# Mutating a minibinder against an enterococcal MqsA family antitoxin

The target is a type II toxin-antitoxin system antitoxin of the MqsA family, from an unclassified Enterococcus.

Target sequence: MNNYFCEACGIDSSFTRTTLVEYTTVKELDFKNTHTYYKCDKCGEMFEPFDNYDLNYLSDYEKYSEIKGLLTYKEIKAIRKTYGLSQRDLSKLLAISHATISRLEKGEILSEQQDVLFRLVAEPYAFYKSIVRTRKHVLKKEVAERLEERLKYLIADDYVKHREEAEKWYEQVNEKKKII

Starting binder sequence: MSAKTLAELLAEIMRAFHKVAKKEVKEILKKHGLAAASEARREVYRILEELQELYRAVKKEVERE

A model of the two together, with the target as the first chain:
Amino acid sequence: MNNYFCEACGIDSSFTRTTLVEYTTVKELDFKNTHTYYKCDKCGEMFEPFDNYDLNYLSDYEKYSEIKGLLTYKEIKAIRKTYGLSQRDLSKLLAISHATISRLEKGEILSEQQDVLFRLVAEPYAFYKSIVRTRKHVLKKEVAERLEERLKYLIADDYVKHREEAEKWYEQVNEKKKII
Amino acid sequence: MSAKTLAELLAEIMRAFHKVAKKEVKEILKKHGLAAASEARREVYRILEELQELYRAVKKEVERE
Repeated sequence: MNNYFCEACGIDSSFTRTTLVEYTTVKELDFKNTHTYYKCDKCGEMFEPFDNYDLNYLSDYEKYSEIKGLLTYKEIKAIRKTYGLSQRDLSKLLAISHATISRLEKGEILSEQQDVLFRLVAEPYAFYKSIVRTRKHVLKKEVAERLEERLKYLIADDYVKHREEAEKWYEQVNEKKKII
Repeated sequence: MSAKTLAELLAEIMRAFHKVAKKEVKEILKKHGLAAASEARREVYRILEELQELYRAVKKEVERE
């Protein structure tokens, strides 16, 4: 990479992307994470990527969420994208401000309450039954129709994934009526 | 003050500015969250780019006879 200023040398230089595992701190936790730096080819000084200066911050927040067992910002965005919803339409359905969803998708760490909510939203039938069915009126008609059509496929697919486990539980409940 | 000395001073100013700015962005992150810190970092890099352009203009003067 060329034509970036090296603050340590005081000149324009070329840079090589490098990574290293180092300790970092997010909120109450200290942990190891992989960080990316641009290393000056002349003096060897390392800098935050000049063209992606939030890269390491976002990576640290994501790692924190993984350690704490919270959904990551990428997972929050993926849930919304799975339903084909805009941030604004999702905010209307969940009665959460658009700004809040925007911040969560930009890397903000979820509260425990938000994590519980989004984990439930991530289940297609729960989202349909408990939210969409009663709140679809907050959406434009064509958006609501597309969402319900998409939910048909997602719910059907979800059923296939969990069918065997549900049948096992049903059999277990009925086990005491049989000798074995 | 020669153009060479001005260029060296600009480099020192950029380093000092960036060092202080990193500390302030860290405080913004703690107090106001990631989105606010990202906005602040964007402004920091915009300012650094302007200083770098000034540095390059001064270095061009040093290279002239």

All structures and binding outcomes here are computed predictions, not measurements.

## Trial 1: Gln52 to Arg

What happens when Gln52, on the binder's second helix, becomes Arg? The mutant ranks worse than the starting design, which remains the template, the best design so far and the basis for the next mutation.

Gln52 rests against the target's Phe5. Arg keeps that contact and also lies against the target's Tyr4, forming a hydrogen bond to it. These contacts do not explain the decline, but they show that an added interaction need not improve a design.

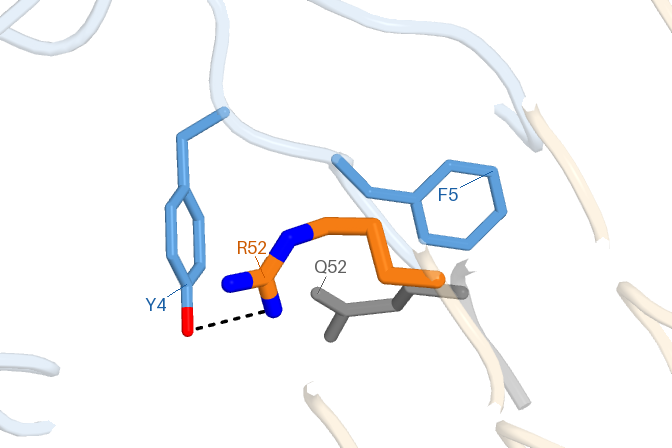
Gln52 to Arg, with the old side chain in gray, the new one in orange, and target residues Tyr4 and Phe5 in blue. These views use one predicted model apiece and draw its polar contacts as dashes; the discussion ignores those that don't recur across predictions.

## Trial 2: Tyr45 to Glu

Can Glu stand in for Tyr45, in the middle of the second helix? The result is expected to be a far weaker binder, and Tyr stays.

Tyr45 sits against two aromatic target residues, Phe50 and Tyr53. With Glu, the binder cannot be placed reliably on the target, so there are no new contacts to interpret. A charged carboxylate is probably a poor substitute for a broad ring beside this aromatic surface.

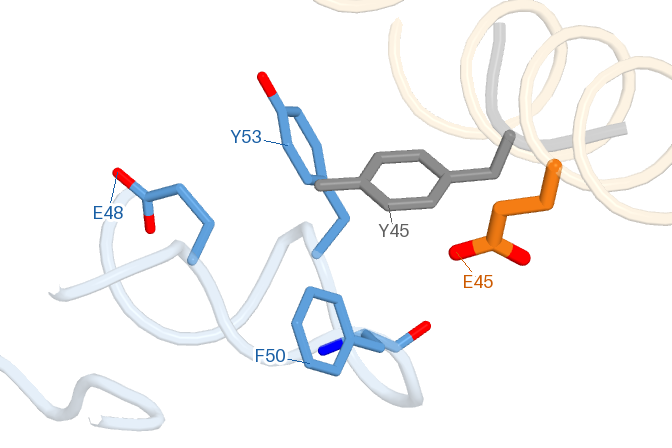
Tyr45 to Glu, shown with target residues Glu48, Phe50 and Tyr53.

## Trial 3: Leu29 to Val

How does the design respond when Leu29, late in the first helix, is shortened to Val? It is predicted to bind more weakly, so the template is unchanged.

Leu reaches both Tyr57 and Tyr61 of the target, whereas Val only grazes Tyr61. Val is also hydrophobic, but it seems to give up contact with these rings without offering another interaction in return.

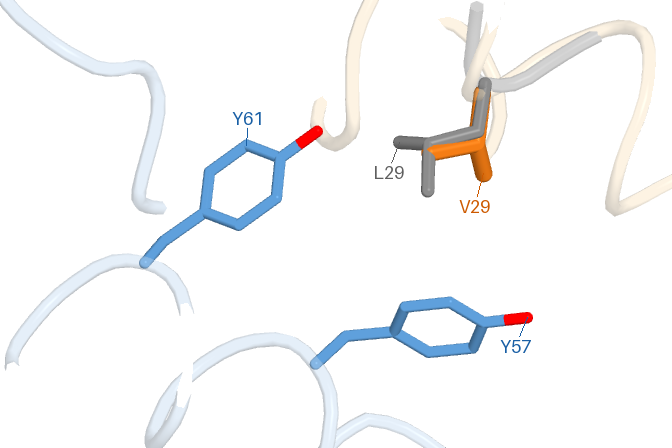
Leu29 to Val, beside the target's Tyr57 and Tyr61.

## Trial 4: Arg15 to Met

What if Arg15, on the first helix, becomes the long but uncharged Met? This design ranks worse and is set aside.

Arg lies along the target's Glu7 and donates a hydrogen bond to its backbone. Met touches the target's Glu7 and Ala8, but has neither that bond nor a charge. One plausible cost is the loss of a positive group near the acidic Glu7.

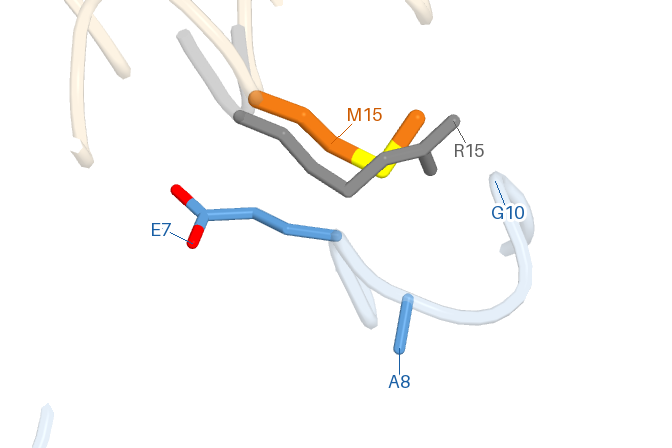
Arg15 to Met, with Glu7, Ala8 and Gly10 of the target.

## Trial 5: Leu29 to Asp

What does an acidic side chain do on the first helix, when Leu29 becomes Asp? The mutant is predicted to bind more tightly and becomes the template.

Where Leu touched the target's Tyr57 and Tyr61, Asp touches only Tyr61 but forms a hydrogen bond with it. Elsewhere, the binder's Arg41 loses its hydrogen bond to the backbone of the target's Tyr53. A tyrosine hydroxyl is a good partner for a carboxylate, so the new bond may outweigh these losses. That would also explain why Asp fares differently from the similarly small Val.

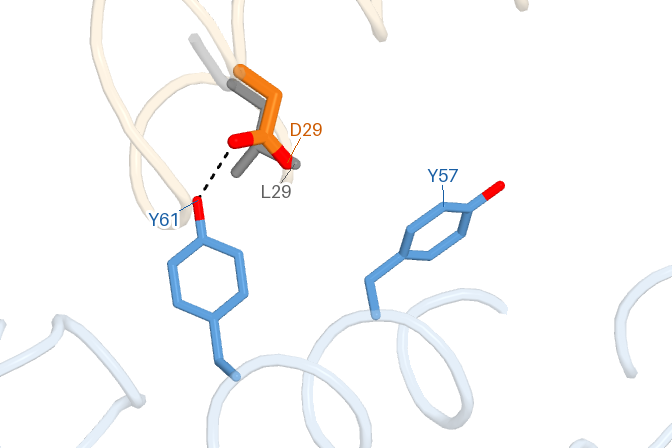
Leu29 to Asp, next to target residues Tyr57 and Tyr61.

## Trial 6: Arg41 to Ala

With Asp29 in place, what comes of trimming the second helix's Arg41 to Ala? The design ranks far worse, and Arg is kept.

Arg41 lies against the target's Tyr53 and Tyr57 and forms a salt bridge with its Asp54. Ala retains only the Tyr53 contact, although the binder's Ser38 now settles against Asp54. The likely problem is that one mutation removes both a charge pair and the reach to span two rings.

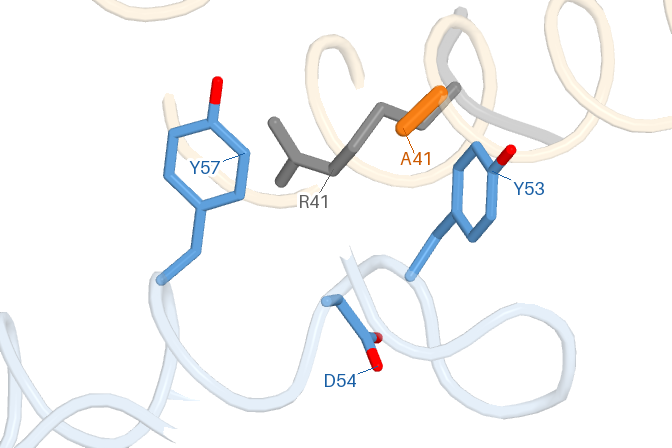
Arg41 to Ala, with the target's Tyr53, Asp54 and Tyr57.

## Trial 7: Tyr55 to Phe

Does it matter if Tyr55, toward the end of the second helix, loses its hydroxyl and becomes Phe? The mutant ranks about the same, and the template keeps Tyr.

Tyr55 contacts the target's Phe5 and makes a hydrogen bond to the backbone of its Gly10. Phe cannot make that bond but still fits against both residues. This suggests that the ring does most of the work here.

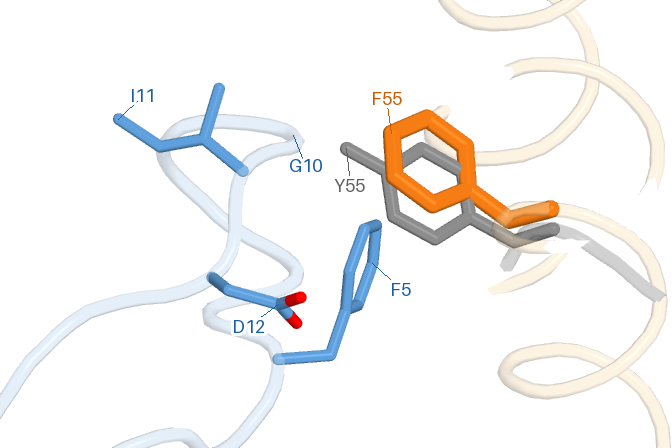
Tyr55 to Phe, shown with target residues Phe5, Gly10, Ile11 and Asp12.

## Trial 8: Arg41 to Val

How does a branched hydrophobic residue fare when Arg41 becomes Val? Binding is predicted to be far weaker than the template's, so the mutation is dropped.

Like Ala, Val touches the target's Tyr53 but loses Tyr57 and the salt bridge to Asp54. The binder's Val25 and Asp29 pick up contact with Tyr57, yet covering that ring from elsewhere apparently cannot replace what Arg supplies.

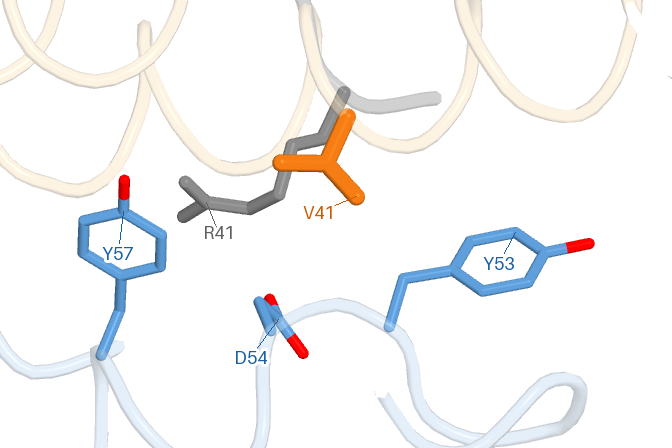
Arg41 to Val, alongside Tyr53, Asp54 and Tyr57 of the target.

## Trial 9: Tyr45 to Phe

What follows when Tyr45 becomes Phe, keeping its ring? The design is expected to be a weaker binder and is not carried forward.

In the current template, Tyr45 leans on the target's Tyr53. Phe touches both Tyr53 and Phe50, while the binder's Ala35 loses contact with the target's Arg103. The hydroxyl has no evident hydrogen bond to the target, so the cause is uncertain, though the binder may sit a little differently without it.

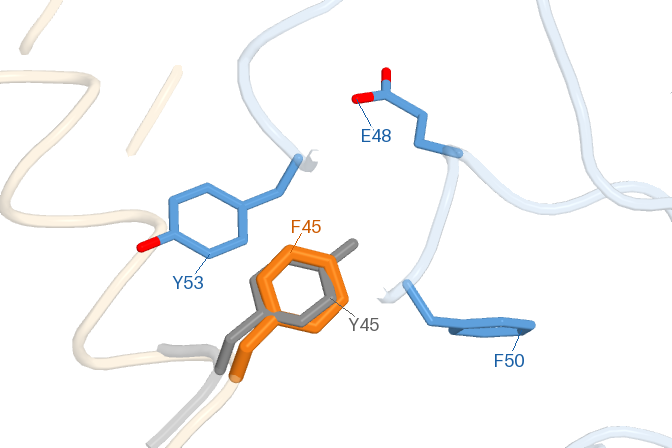
Tyr45 to Phe, with the target's Glu48, Phe50 and Tyr53.

## Trial 10: Arg41 to Glu

What is the effect of reversing a charge, by changing Arg41 to Glu? This mutant ranks far worse, leaving the template as it was.

Glu keeps only the contact with the target's Tyr53, and it puts a negative charge where Arg paired with the target's Asp54. Repulsion may contribute, but neutral Ala and Val also cost a great deal. The shared loss of the salt bridge and of this position's Tyr57 contact is the simpler explanation.

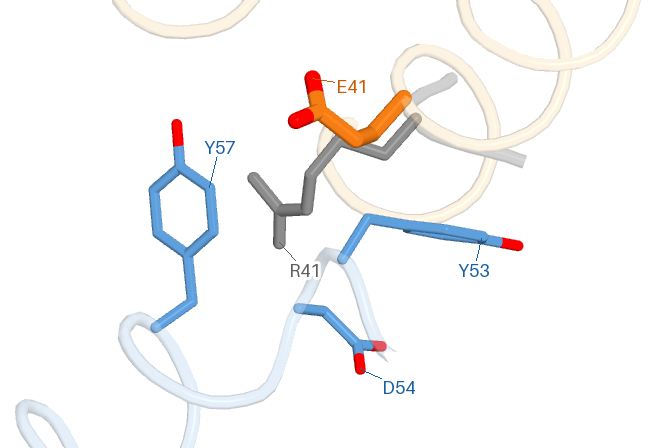
Arg41 to Glu, shown with target residues Tyr53, Asp54 and Tyr57.

## Trial 11: Ser38 to Arg

Where does the design land if Ser38, on the second helix, becomes Arg? It is predicted to bind more weakly, and Ser remains.

Ser38 forms a hydrogen bond with the target's Asp54. Arg makes a salt bridge there, touches the target's Tyr57 and Leu58, and bonds to the backbone of its Lys106. The binder's Asp29 also gains a hydrogen bond to Tyr57, its Ala37 meets the same residue, and its Leu34 rests against the target's Glu108. None of these gains accounts for the result, although confining a long, charged side chain may carry a cost.

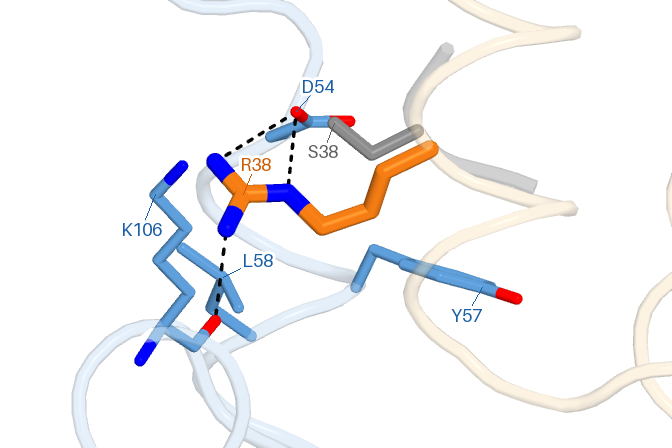
Ser38 to Arg, with Asp54, Tyr57, Leu58 and Lys106 of the target.

## Trial 12: Ala11 to Leu

What changes when Ala11, on the first helix, grows into Leu? The mutant is expected to be a stronger binder and takes over as the template, with Asp29 retained.

Ala only brushes the target's Phe5 and Gly10. Leu makes fuller contact with both and with the target's Glu7, while the binder's Arg15 gains a hydrogen bond to the backbone of the target's Ala8. The larger hydrophobic side chain probably fills space beside Phe5 that a methyl group leaves open.

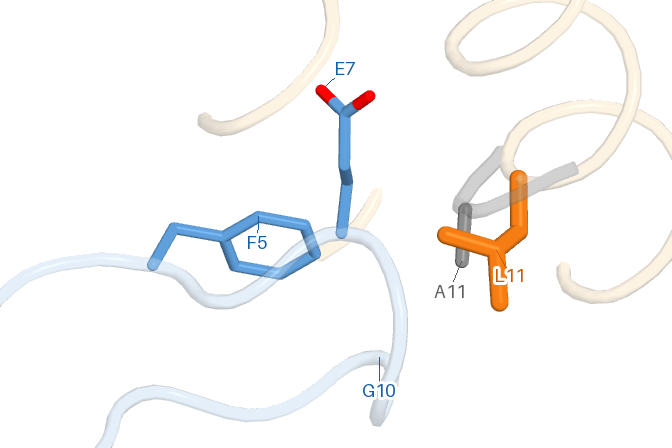
Ala11 to Leu, beside target residues Phe5, Glu7 and Gly10.

## Trial 13: Arg15 to His

Can His take the place of Arg15 in this new template? The design ranks worse, so Arg stays.

Arg now bonds to the backbones of the target's Glu7 and Ala8. His preserves the contact and hydrogen bond with Glu7 but loses the bond to Ala8. It is also mostly uncharged at neutral pH, so, as with Met, the missing positive charge may be what matters.

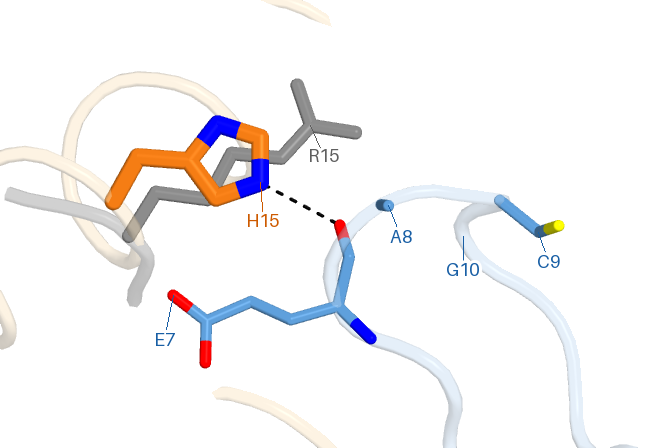
Arg15 to His, with the target's Glu7, Ala8, Cys9 and Gly10.

## Trial 14: Arg15 to Lys

And what if Arg15 becomes Lys? Predicted binding is about the same, and the template keeps Arg.

Lys makes neither of Arg's backbone hydrogen bonds and only skims the target's Glu7 and Ala8, so those bonds appear dispensable. What Lys shares with Arg, unlike Met and His, is a dependable positive charge. Attraction to the acidic Glu7, which needs no close contact, would fit all of these results.

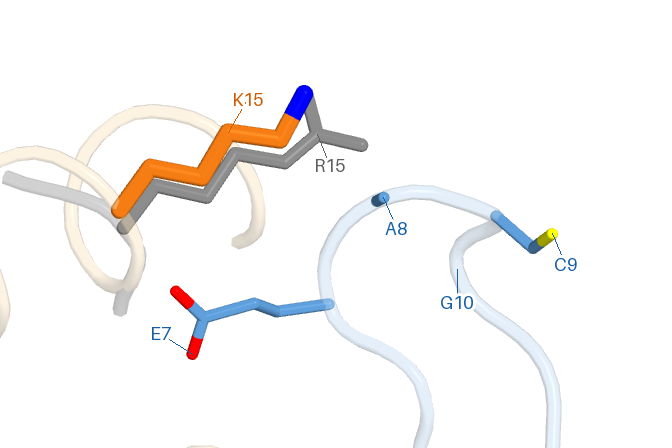
Arg15 to Lys, shown with Glu7, Ala8, Cys9 and Gly10 of the target.

## Trial 15: Ser38 to Glu

How does the second helix take an acid, when Ser38 becomes Glu? The mutant ranks about level with the template and is not adopted.

Glu touches the target's Asp54, replacing Ser's hydrogen bond with a close approach of like charges. The binder's Leu34 also loses contact with the target's Tyr57 and Leu58, along with its backbone hydrogen bond to Glu108. These changes look unfavorable and leave the outcome unexplained. Since Arg ranks worse here, simple charge matching is a poor guide to this position.

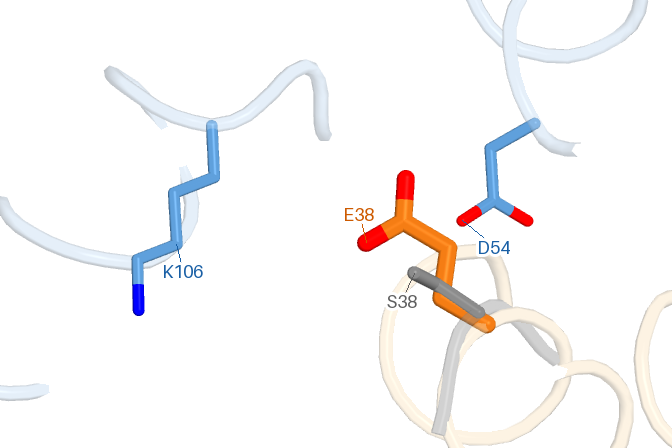
Ser38 to Glu, with target residues Asp54 and Lys106.

## The final design: Ala11 to Leu and Leu29 to Asp

The best design carries Leu29 to Asp and Ala11 to Leu, each an improvement in its own trial. It ranks far better than the start, and its interface is predicted with confidence.

Final binder sequence: MSAKTLAELLLEIMRAFHKVAKKEVKEIDKKHGLAAASEARREVYRILEELQELYRAVKKEVERE

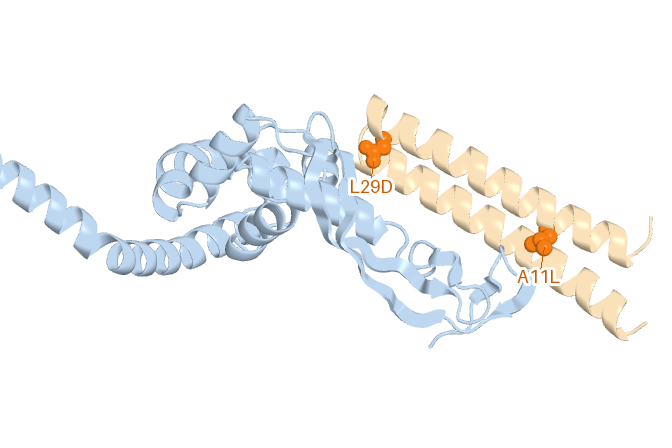
The final complex, with the target in pale blue, the binder in pale orange, and the mutated side chains Leu11 and Asp29 as orange spheres.

## What does this target want from a binder?

The predictions favor, above all, keeping the binder's Arg41 and Tyr45. Position 41 calls for a long, positive side chain that pairs with the target's Asp54 while lying across its Tyr53 and Tyr57. Position 45 prefers Tyr against the target's Tyr53, and even Phe falls short.

Around the target's Phe5 and Glu7, they favor a larger hydrophobic residue such as Leu at binder position 11, and Arg or Lys at 15. Either Tyr or Phe serves at 55. Near the target's Tyr61, binder position 29 does best with Asp, apparently as a hydrogen bond acceptor.

The predictions argue against Ala, Val or Glu at binder position 41, Glu at 45, Val at 29, and Met or His at 15. They also disfavor Arg at 38 or 52, where the smaller Ser and Gln rank better despite touching less of the target.